# Editing a minibinder against ribosomal protein uS17

The target, small ribosomal subunit protein uS17 from Planctomycetota: MAEDSTTAAGGPKPKGTRVGVVETDSRDKTRKVVISYLAKHAKYGKYVKRRTVLHVHDEANESRNGDVVEVAQCRPISKTKSWRLVKVVERRSEAV

The starting binder, 87 residues long: GGYHYYEEIADRIYDEFYNSPETMNYMFRVIKFLAKKYGVSPEEYLEMESIQHGAFLTYFLYRKEKSLDEIFKEAVEYIAEMIEEAQ

This is the structural model for those sequences.
């Protein structure tokens, strides 16, 4: 009761980085990145996968569709971009 | 392929991590260690997207080169550094 019925996270949390997959790479320096995470279902209490789309600034056009990337929150670069590419974690596998 | 290829990779990565007892155990180990270190409940840290994604990132960076025990060490170090930088 003391731990799980109060407000959310009172302890320290890391910088707001996320890992996701690049959905679109057609725009200059702009990427849509889909992130996934486990979220507790409000009604049933079990964890379910949730997806959210982020608009990410990629200054060097380094990332491409299908890449796994790390992104970090930054000052808004435009109305819709407040995330920045940190690095490509894994390139899309096309070795087949 | 655009959307089909993207969804295939995203689904594979999700299934690889969240549907495997071994990788889920690894993530829970990371969470329990950090929760003890910082004096918070494991459930509080499990519900932080940023903690999940720290463990997630470290797993994907090293899964082809290191055992889960080795990756655990990398993950707790990395996430602790990110916590300390944010606070």
């Amino acid at each position: 009761m003391a731990e799980d019925s109060t407000t959310a996270a009172g302890g320290p949390k890391p910088k707001g980085t996320r890992v996701g997959v690049v959905e679109t790479d057609s725009r200059d320096k702009t990427r849509k990145v889909v992130i996934s995470y486990l979220a507790k279902h409000a009604k049933y209490g079990k964890y379910v996968k949730r997806r959210t789309v982020l608009h990410v600034h990629d200054e060097a056009n380094e990332s491409r569709n299908g890449d796994v990337v790390e992104v970090a929150q930054c000052r808004p670069i435009s109305k819709t971009k407040s995330w920045r590419l940190v690095k490509v974690v894994e390139r899309r596998s096309e070795a087949v | 392929g655009g959307y089909h290829y993207y969804e295939e990779i995203a689904d594979r990565i999700y299934d690889e991590f969240y549907n495997s007892p071994e990788t889920m155990n690894y993530m829970f180990r990371v969470i329990k260690f950090l929760a003890k270190k910082y004096g918070v409940s494991p459930e509080e840290y499990l519900e932080m997207e940023s903690i999940q994604h720290g463990a997630f990132l470290t797993y994907f960076l090293y899964r082809k080169e290191k055992s889960l025990d080795e990756i655990f060490k990398e993950a707790v170090e990395y996430i602790a550094e990110m916590i300390e930088e944010a606070q």

The site centred on the target's strands, where hydrophobic Val19, Val21, Val34 and Val68 lay among charged residues such as Arg18, Lys49, Arg51, Glu70 and Glu90. The binder met them mainly through helices 1 and 4, while helix 5 lay against a target loop carrying Pro12 and Pro14. All structures and binding outcomes here were predicted computationally, and none was measured.

Each mutant was compared with the baseline, the best design up to that point.

## His53 to Phe and Gln87 to Tyr

Our model estimated that changing His53 to Phe and Gln87 to Tyr diminished binding. Binder His53 had hydrogen-bonded to the backbone of target Val19 and Ser36, and binder Gln87 had rested on target Pro12. Phenylalanine cannot form those bonds, a plausible cost, but the mutant could not be placed reliably.

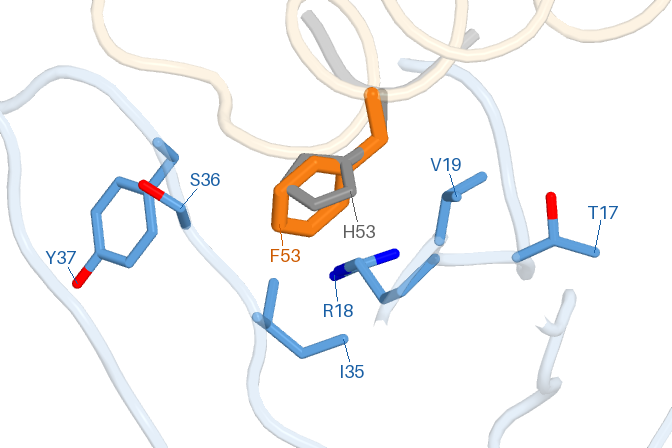
His53 to Phe near target Val19 and Ser36, with the old side chain gray, the new one orange and target residues blue. Dashes in these pictures mark polar contacts in a single prediction; the text follows the consensus of the predictions, so the two can differ.

## Glu8 to Ser and Leu61 to Arg

With Glu8 to Ser and Leu61 to Arg, the binder was predicted to grip the target better. Binder Glu8 had lacked a stable partner, whereas serine hydrogen-bonded to target Glu23, perhaps also relieving repulsion between acids. Binder position 61 gave up packing against target Val89 and put a positive charge near target Lys87, which hardly explained a gain. Both edits entered the baseline.

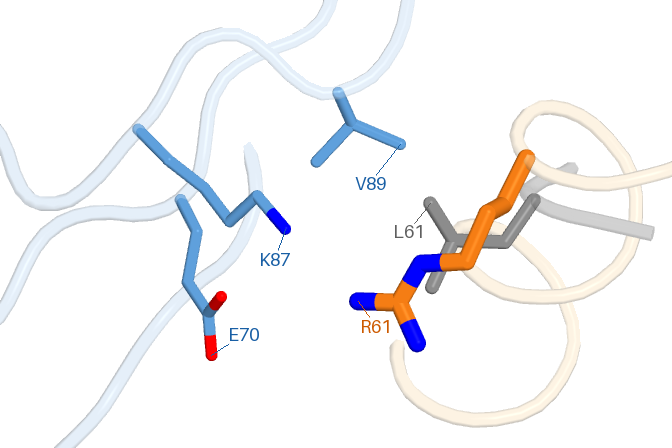
Leu61 to Arg beside target Glu70, Lys87 and Val89.

## Ile51 to Asp and Arg61 to Gln

The computed outcome of Ile51 to Asp and Arg61 to Gln was a greatly destabilized complex. No trustworthy arrangement emerged. Binder Ile51 had covered target Pro14, where burying a charge would probably be costly, although the loss of binder Arg61 may also have mattered.

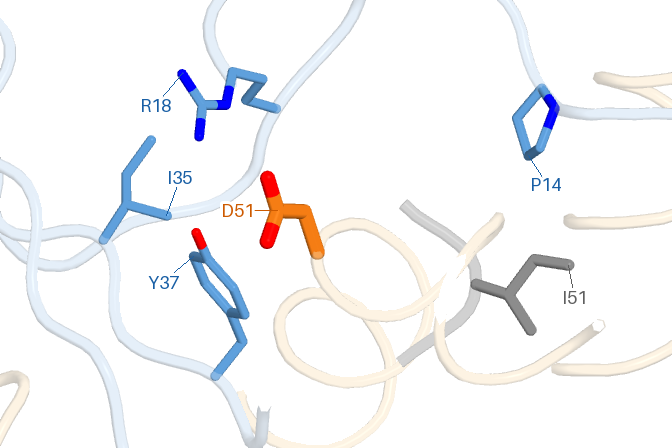
Ile51 to Asp, laid onto the earlier pose, near target Pro14 and Arg18.

## Tyr78 to Leu and Ala86 to Lys

With Tyr78 to Leu and Ala86 to Lys in place, predicted binding rose. The local contacts did not explain this: binder position 78 lost its hydrogen bond to target Glu70, and Lys86 only grazed target Lys15, against which alanine had packed. Elsewhere, binder Tyr18 gained hydrogen bonds to target Ser36 and the backbone of target Tyr37. This mutant became the baseline.

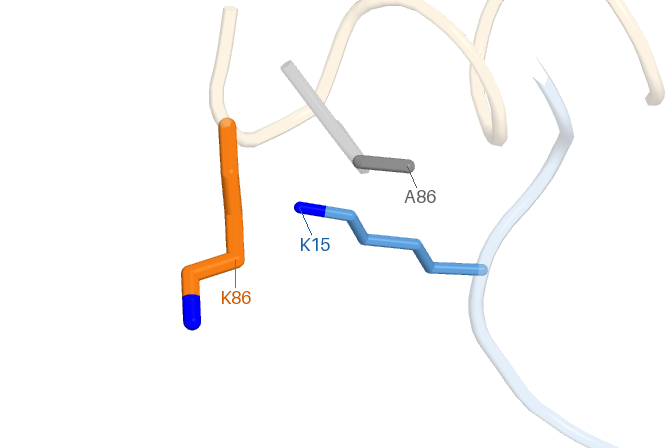
Ala86 to Lys near target Lys15, with the old binder laid onto the new pose.

## Met48 to Tyr and Ile51 to Val

The binder received Met48 to Tyr and Ile51 to Val, and the modelled outcome was a decline in binding. The new residues kept contact with target Lys13 and Pro14, respectively, and the tyrosine bonded to the backbone of target Ala9. However, binder Tyr18 lost its recently gained hydrogen bonds, which may have outweighed that addition.

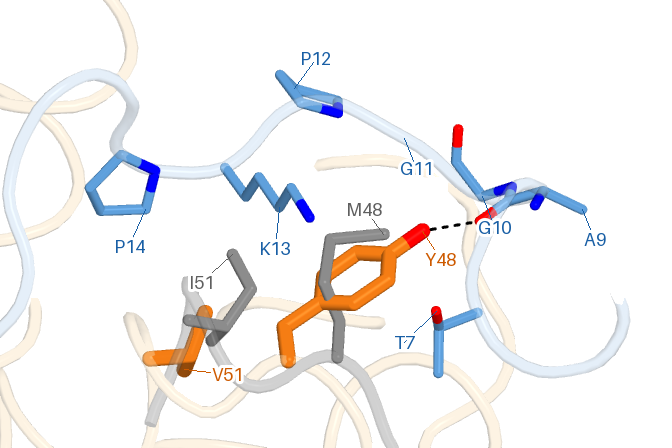
Met48 to Tyr and Ile51 to Val along target Ala9, Lys13 and Pro14.

## Ile13 to Thr and Arg63 to Tyr

By our model's estimate, Ile13 to Thr and Arg63 to Tyr sharply diminished binding. Binder Thr13 still touched target Val21, but offered it a smaller, more polar surface. Binder Tyr63 could not replace arginine's salt bridge to target Glu90. Either change could have been responsible.

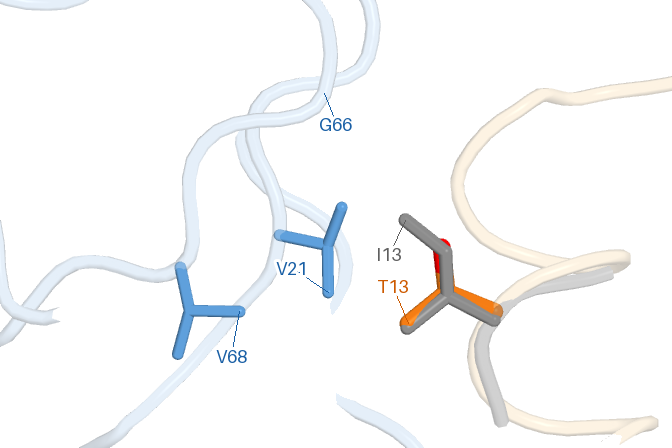
Ile13 to Thr among target Val21, Gly66 and Val68.

## Asp11 to Glu and Tyr14 to Asn

With Asp11 to Glu and Tyr14 to Asn, the binder's predicted grip was far worse. Binder position 11 lost its salt bridge to target Arg51 despite keeping its charge. Binder Tyr14 had spread across target Val21, Val34, Ile35 and Ser36 and bonded to the strand backbone, whereas asparagine reached only Ser36.

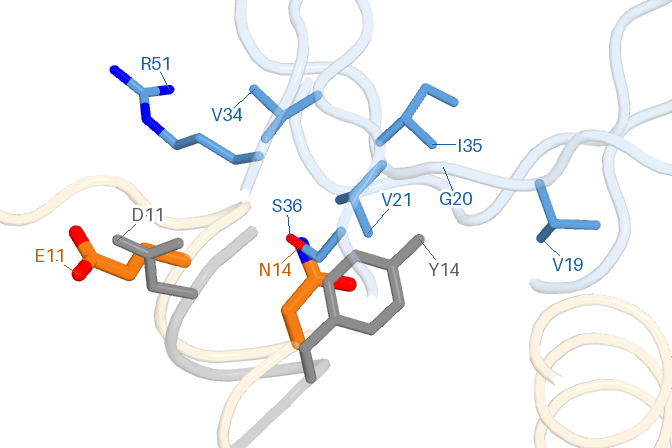
Tyr14 to Asn and Asp11 to Glu near target Val21, Ser36 and Arg51.

## Asp15 to Leu and Lys86 to Met

The expected result of Asp15 to Leu and Lys86 to Met was a much less stable complex. Leucine removed the salt bridge from binder Asp15 to target Lys49. Binder position 86 lost only a glancing contact with target Lys15, so the bridge seemed the likelier cost, though neither edit was tested alone.

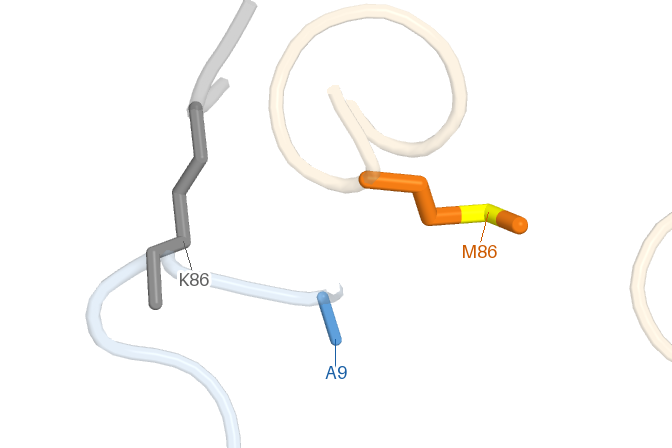
Lys86 to Met with target Ala9, the old binder laid onto the new pose.

## Met48 to Glu and Lys64 to Arg

With Met48 to Glu and Lys64 to Arg in place, computed binding fell steeply. Binder Glu48 gained a salt bridge to target Lys13, but binder Arg64 merely brushed target Glu90 and Glu94, which lysine had bridged. Preserving a charge did not preserve its pairings.

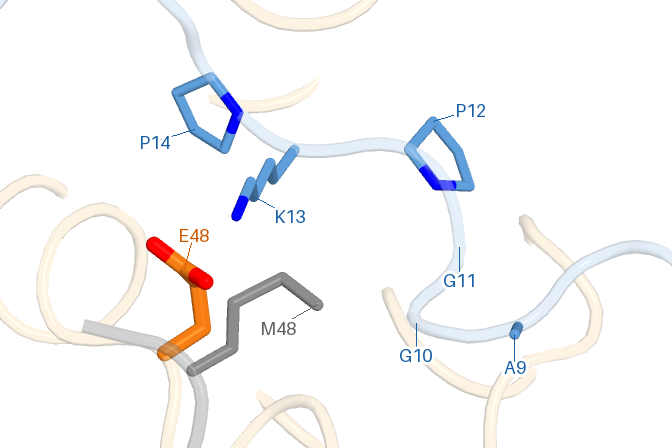
Met48 to Glu beside target Gly10 and Lys13.

## Tyr18 to Ile and Glu44 to Leu

The edits were Tyr18 to Ile and Glu44 to Leu, and the predicted outcome was a large decline in binding. The mutant's position on the target was uncertain. Binder Tyr18 had lain against target Leu38 and Lys49 and made hydrogen bonds that an isoleucine side chain cannot supply. Binder Glu44 had touched target Gly10.

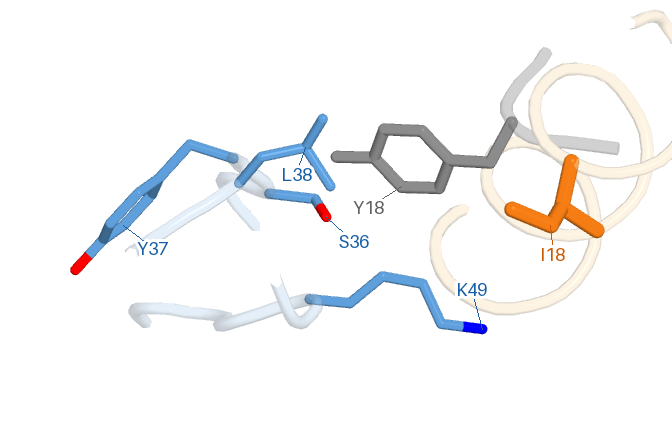
Tyr18 to Ile, laid onto the earlier pose, near target Ser36, Tyr37, Leu38 and Lys49.

## Tyr14 to Gln and Arg61 to Tyr

Our model estimated that Tyr14 to Gln and Arg61 to Tyr greatly diminished binding. In the baseline, binder Arg61 by now formed a salt bridge with target Glu70. Removing that charge along with the ring of binder Tyr14 may have loosened both main helices, but there was no dependable structure to check.

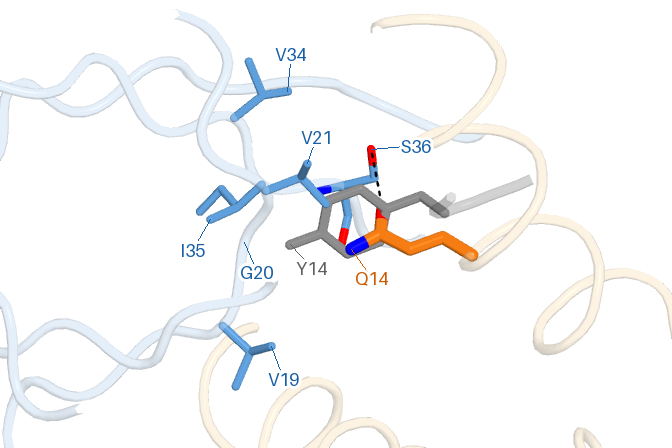
Tyr14 to Gln near target Val19, Val21, Val34 and Ser36.

## Ala10 to Phe and Val40 to Leu

With Ala10 to Phe and Val40 to Leu, the binder was expected to hold the target far less well. Binder Ala10 had fitted against target Val21 and Val34, probably leaving little room for a ring, and binder Val40 had touched target Gly10. Crowding remained an inference, since the complex could not be modelled with confidence.

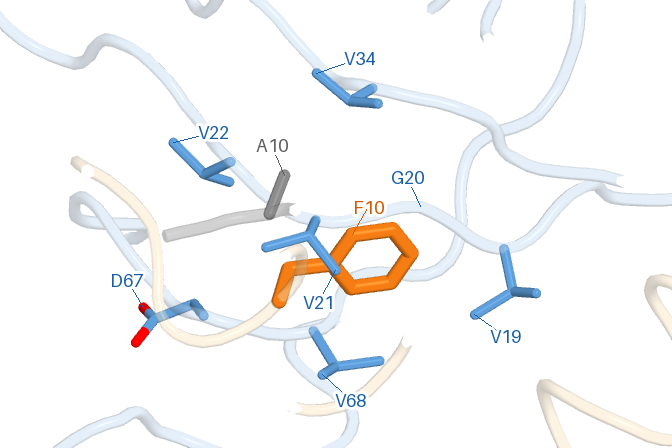
Ala10 to Phe, laid onto the earlier pose, against target Val21 and Val34.

## Phe56 to Ile and Leu78 to Tyr

The predicted outcome of Phe56 to Ile and Leu78 to Tyr was a more stable complex. Binder Ile56 kept the contact with target Val19, while the restored Tyr78 only skimmed target Thr17 and Glu70. Binder His53 and Ile13 gained packing against target Val19 and Val68, respectively, so the smaller isoleucine may have let its neighbours settle. Both edits joined the baseline.

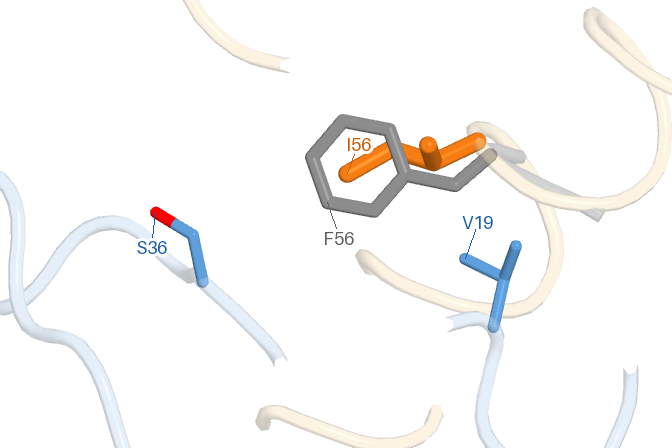
Phe56 to Ile beside target Val19 and Ser36.

## Glu44 to Gly and Leu57 to Met

With Glu44 to Gly and Leu57 to Met in place, modelled binding dropped sharply. Binder Met57 kept leucine's contact with target Val19 but not with target Glu70. Binder position 44 lost only a faint touch on target Gly10, although glycine may also have weakened helix 3.

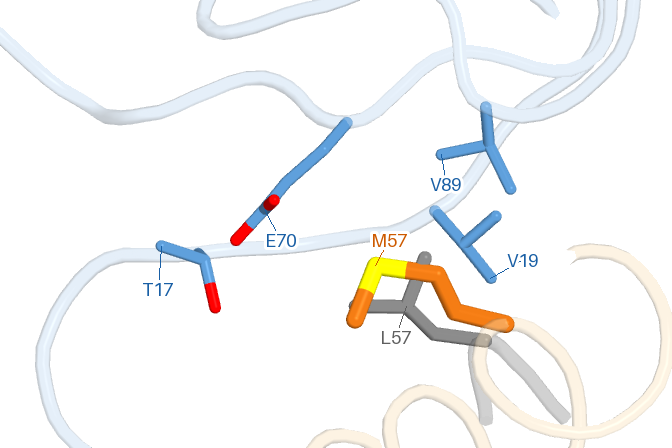
Leu57 to Met among target Val19, Glu70 and Val89.

## Leu57 to Tyr and Arg61 to Phe

The binder received Leu57 to Tyr and Arg61 to Phe, and the computed result was a steep decline in binding. Both rings reached target Val89, and the tyrosine hydrogen-bonded to target Glu70. These additions apparently did not repay the loss of binder Arg61's salt bridge to that glutamate.

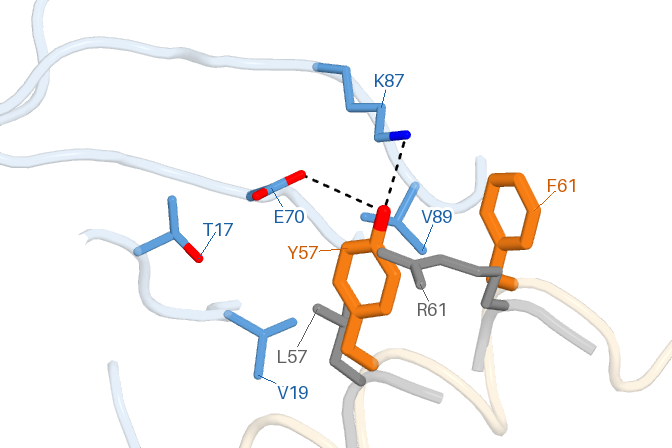
Leu57 to Tyr and Arg61 to Phe near target Val19, Glu70 and Val89.

## Tyr14 to Leu and Ser50 to Gly

Our model estimated that Tyr14 to Leu and Ser50 to Gly left binding about the same. Binder Leu14 traded hydrogen bonds to the target backbone for packing against target Val21 and Val34, while binder Gly50 scarcely reached target Pro14, where serine had packed. Hydrophobic contact may have compensated in a way that asparagine and glutamine at position 14 could not. The baseline stayed unchanged.

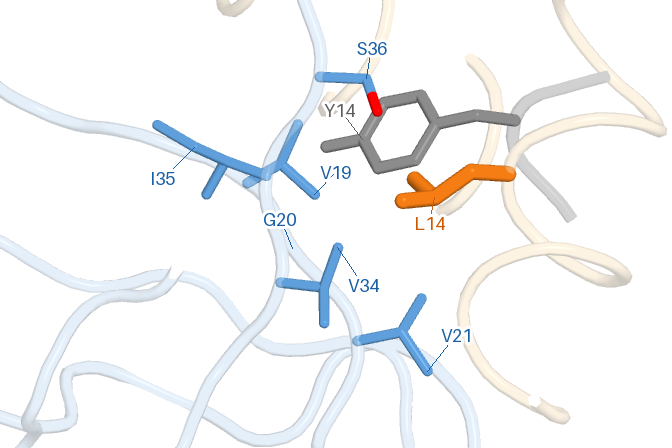
Tyr14 to Leu near target Val21, Val34 and Ser36.

## The final design and what the target wants

The best design carried Glu8 to Ser, Phe56 to Ile, Leu61 to Arg and Ala86 to Lys, with position 78 back at tyrosine. It was predicted to bind far better than the start, with a confidently modelled interface.

Its sequence: GGYHYYESIADRIYDEFYNSPETMNYMFRVIKFLAKKYGVSPEEYLEMESIQHGAILTYFRYRKEKSLDEIFKEAVEYIAEMIEEKQ

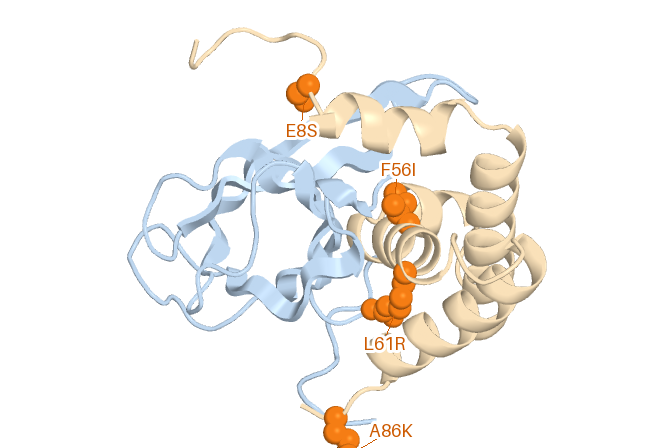
The final complex, with the target pale blue, the binder pale orange and side chains that differ from the start as orange spheres.

Because edits came in pairs, preferences at single positions remained inferences. Over the target's valines, the predictions favored a small Ala10 and aliphatic Ile13, Ile56 and Leu57 on the binder, with tyrosine or leucine at position 14. They also favored binder Tyr18 and His53, which could both pack and hydrogen-bond along the strands, and hydrophobic Ile51 against target Pro14.

Around this core, the predictions favored complementary charges: binder Asp11 and Asp15 facing target Arg51 and Lys49, binder Arg61 facing target Glu70, and binder Arg63 and Lys64 facing target Glu90. They argued against bulk at binder position 10, polar amides at 14, an acid at 51, and swaps that disturbed these salt bridges, even when the charge was kept.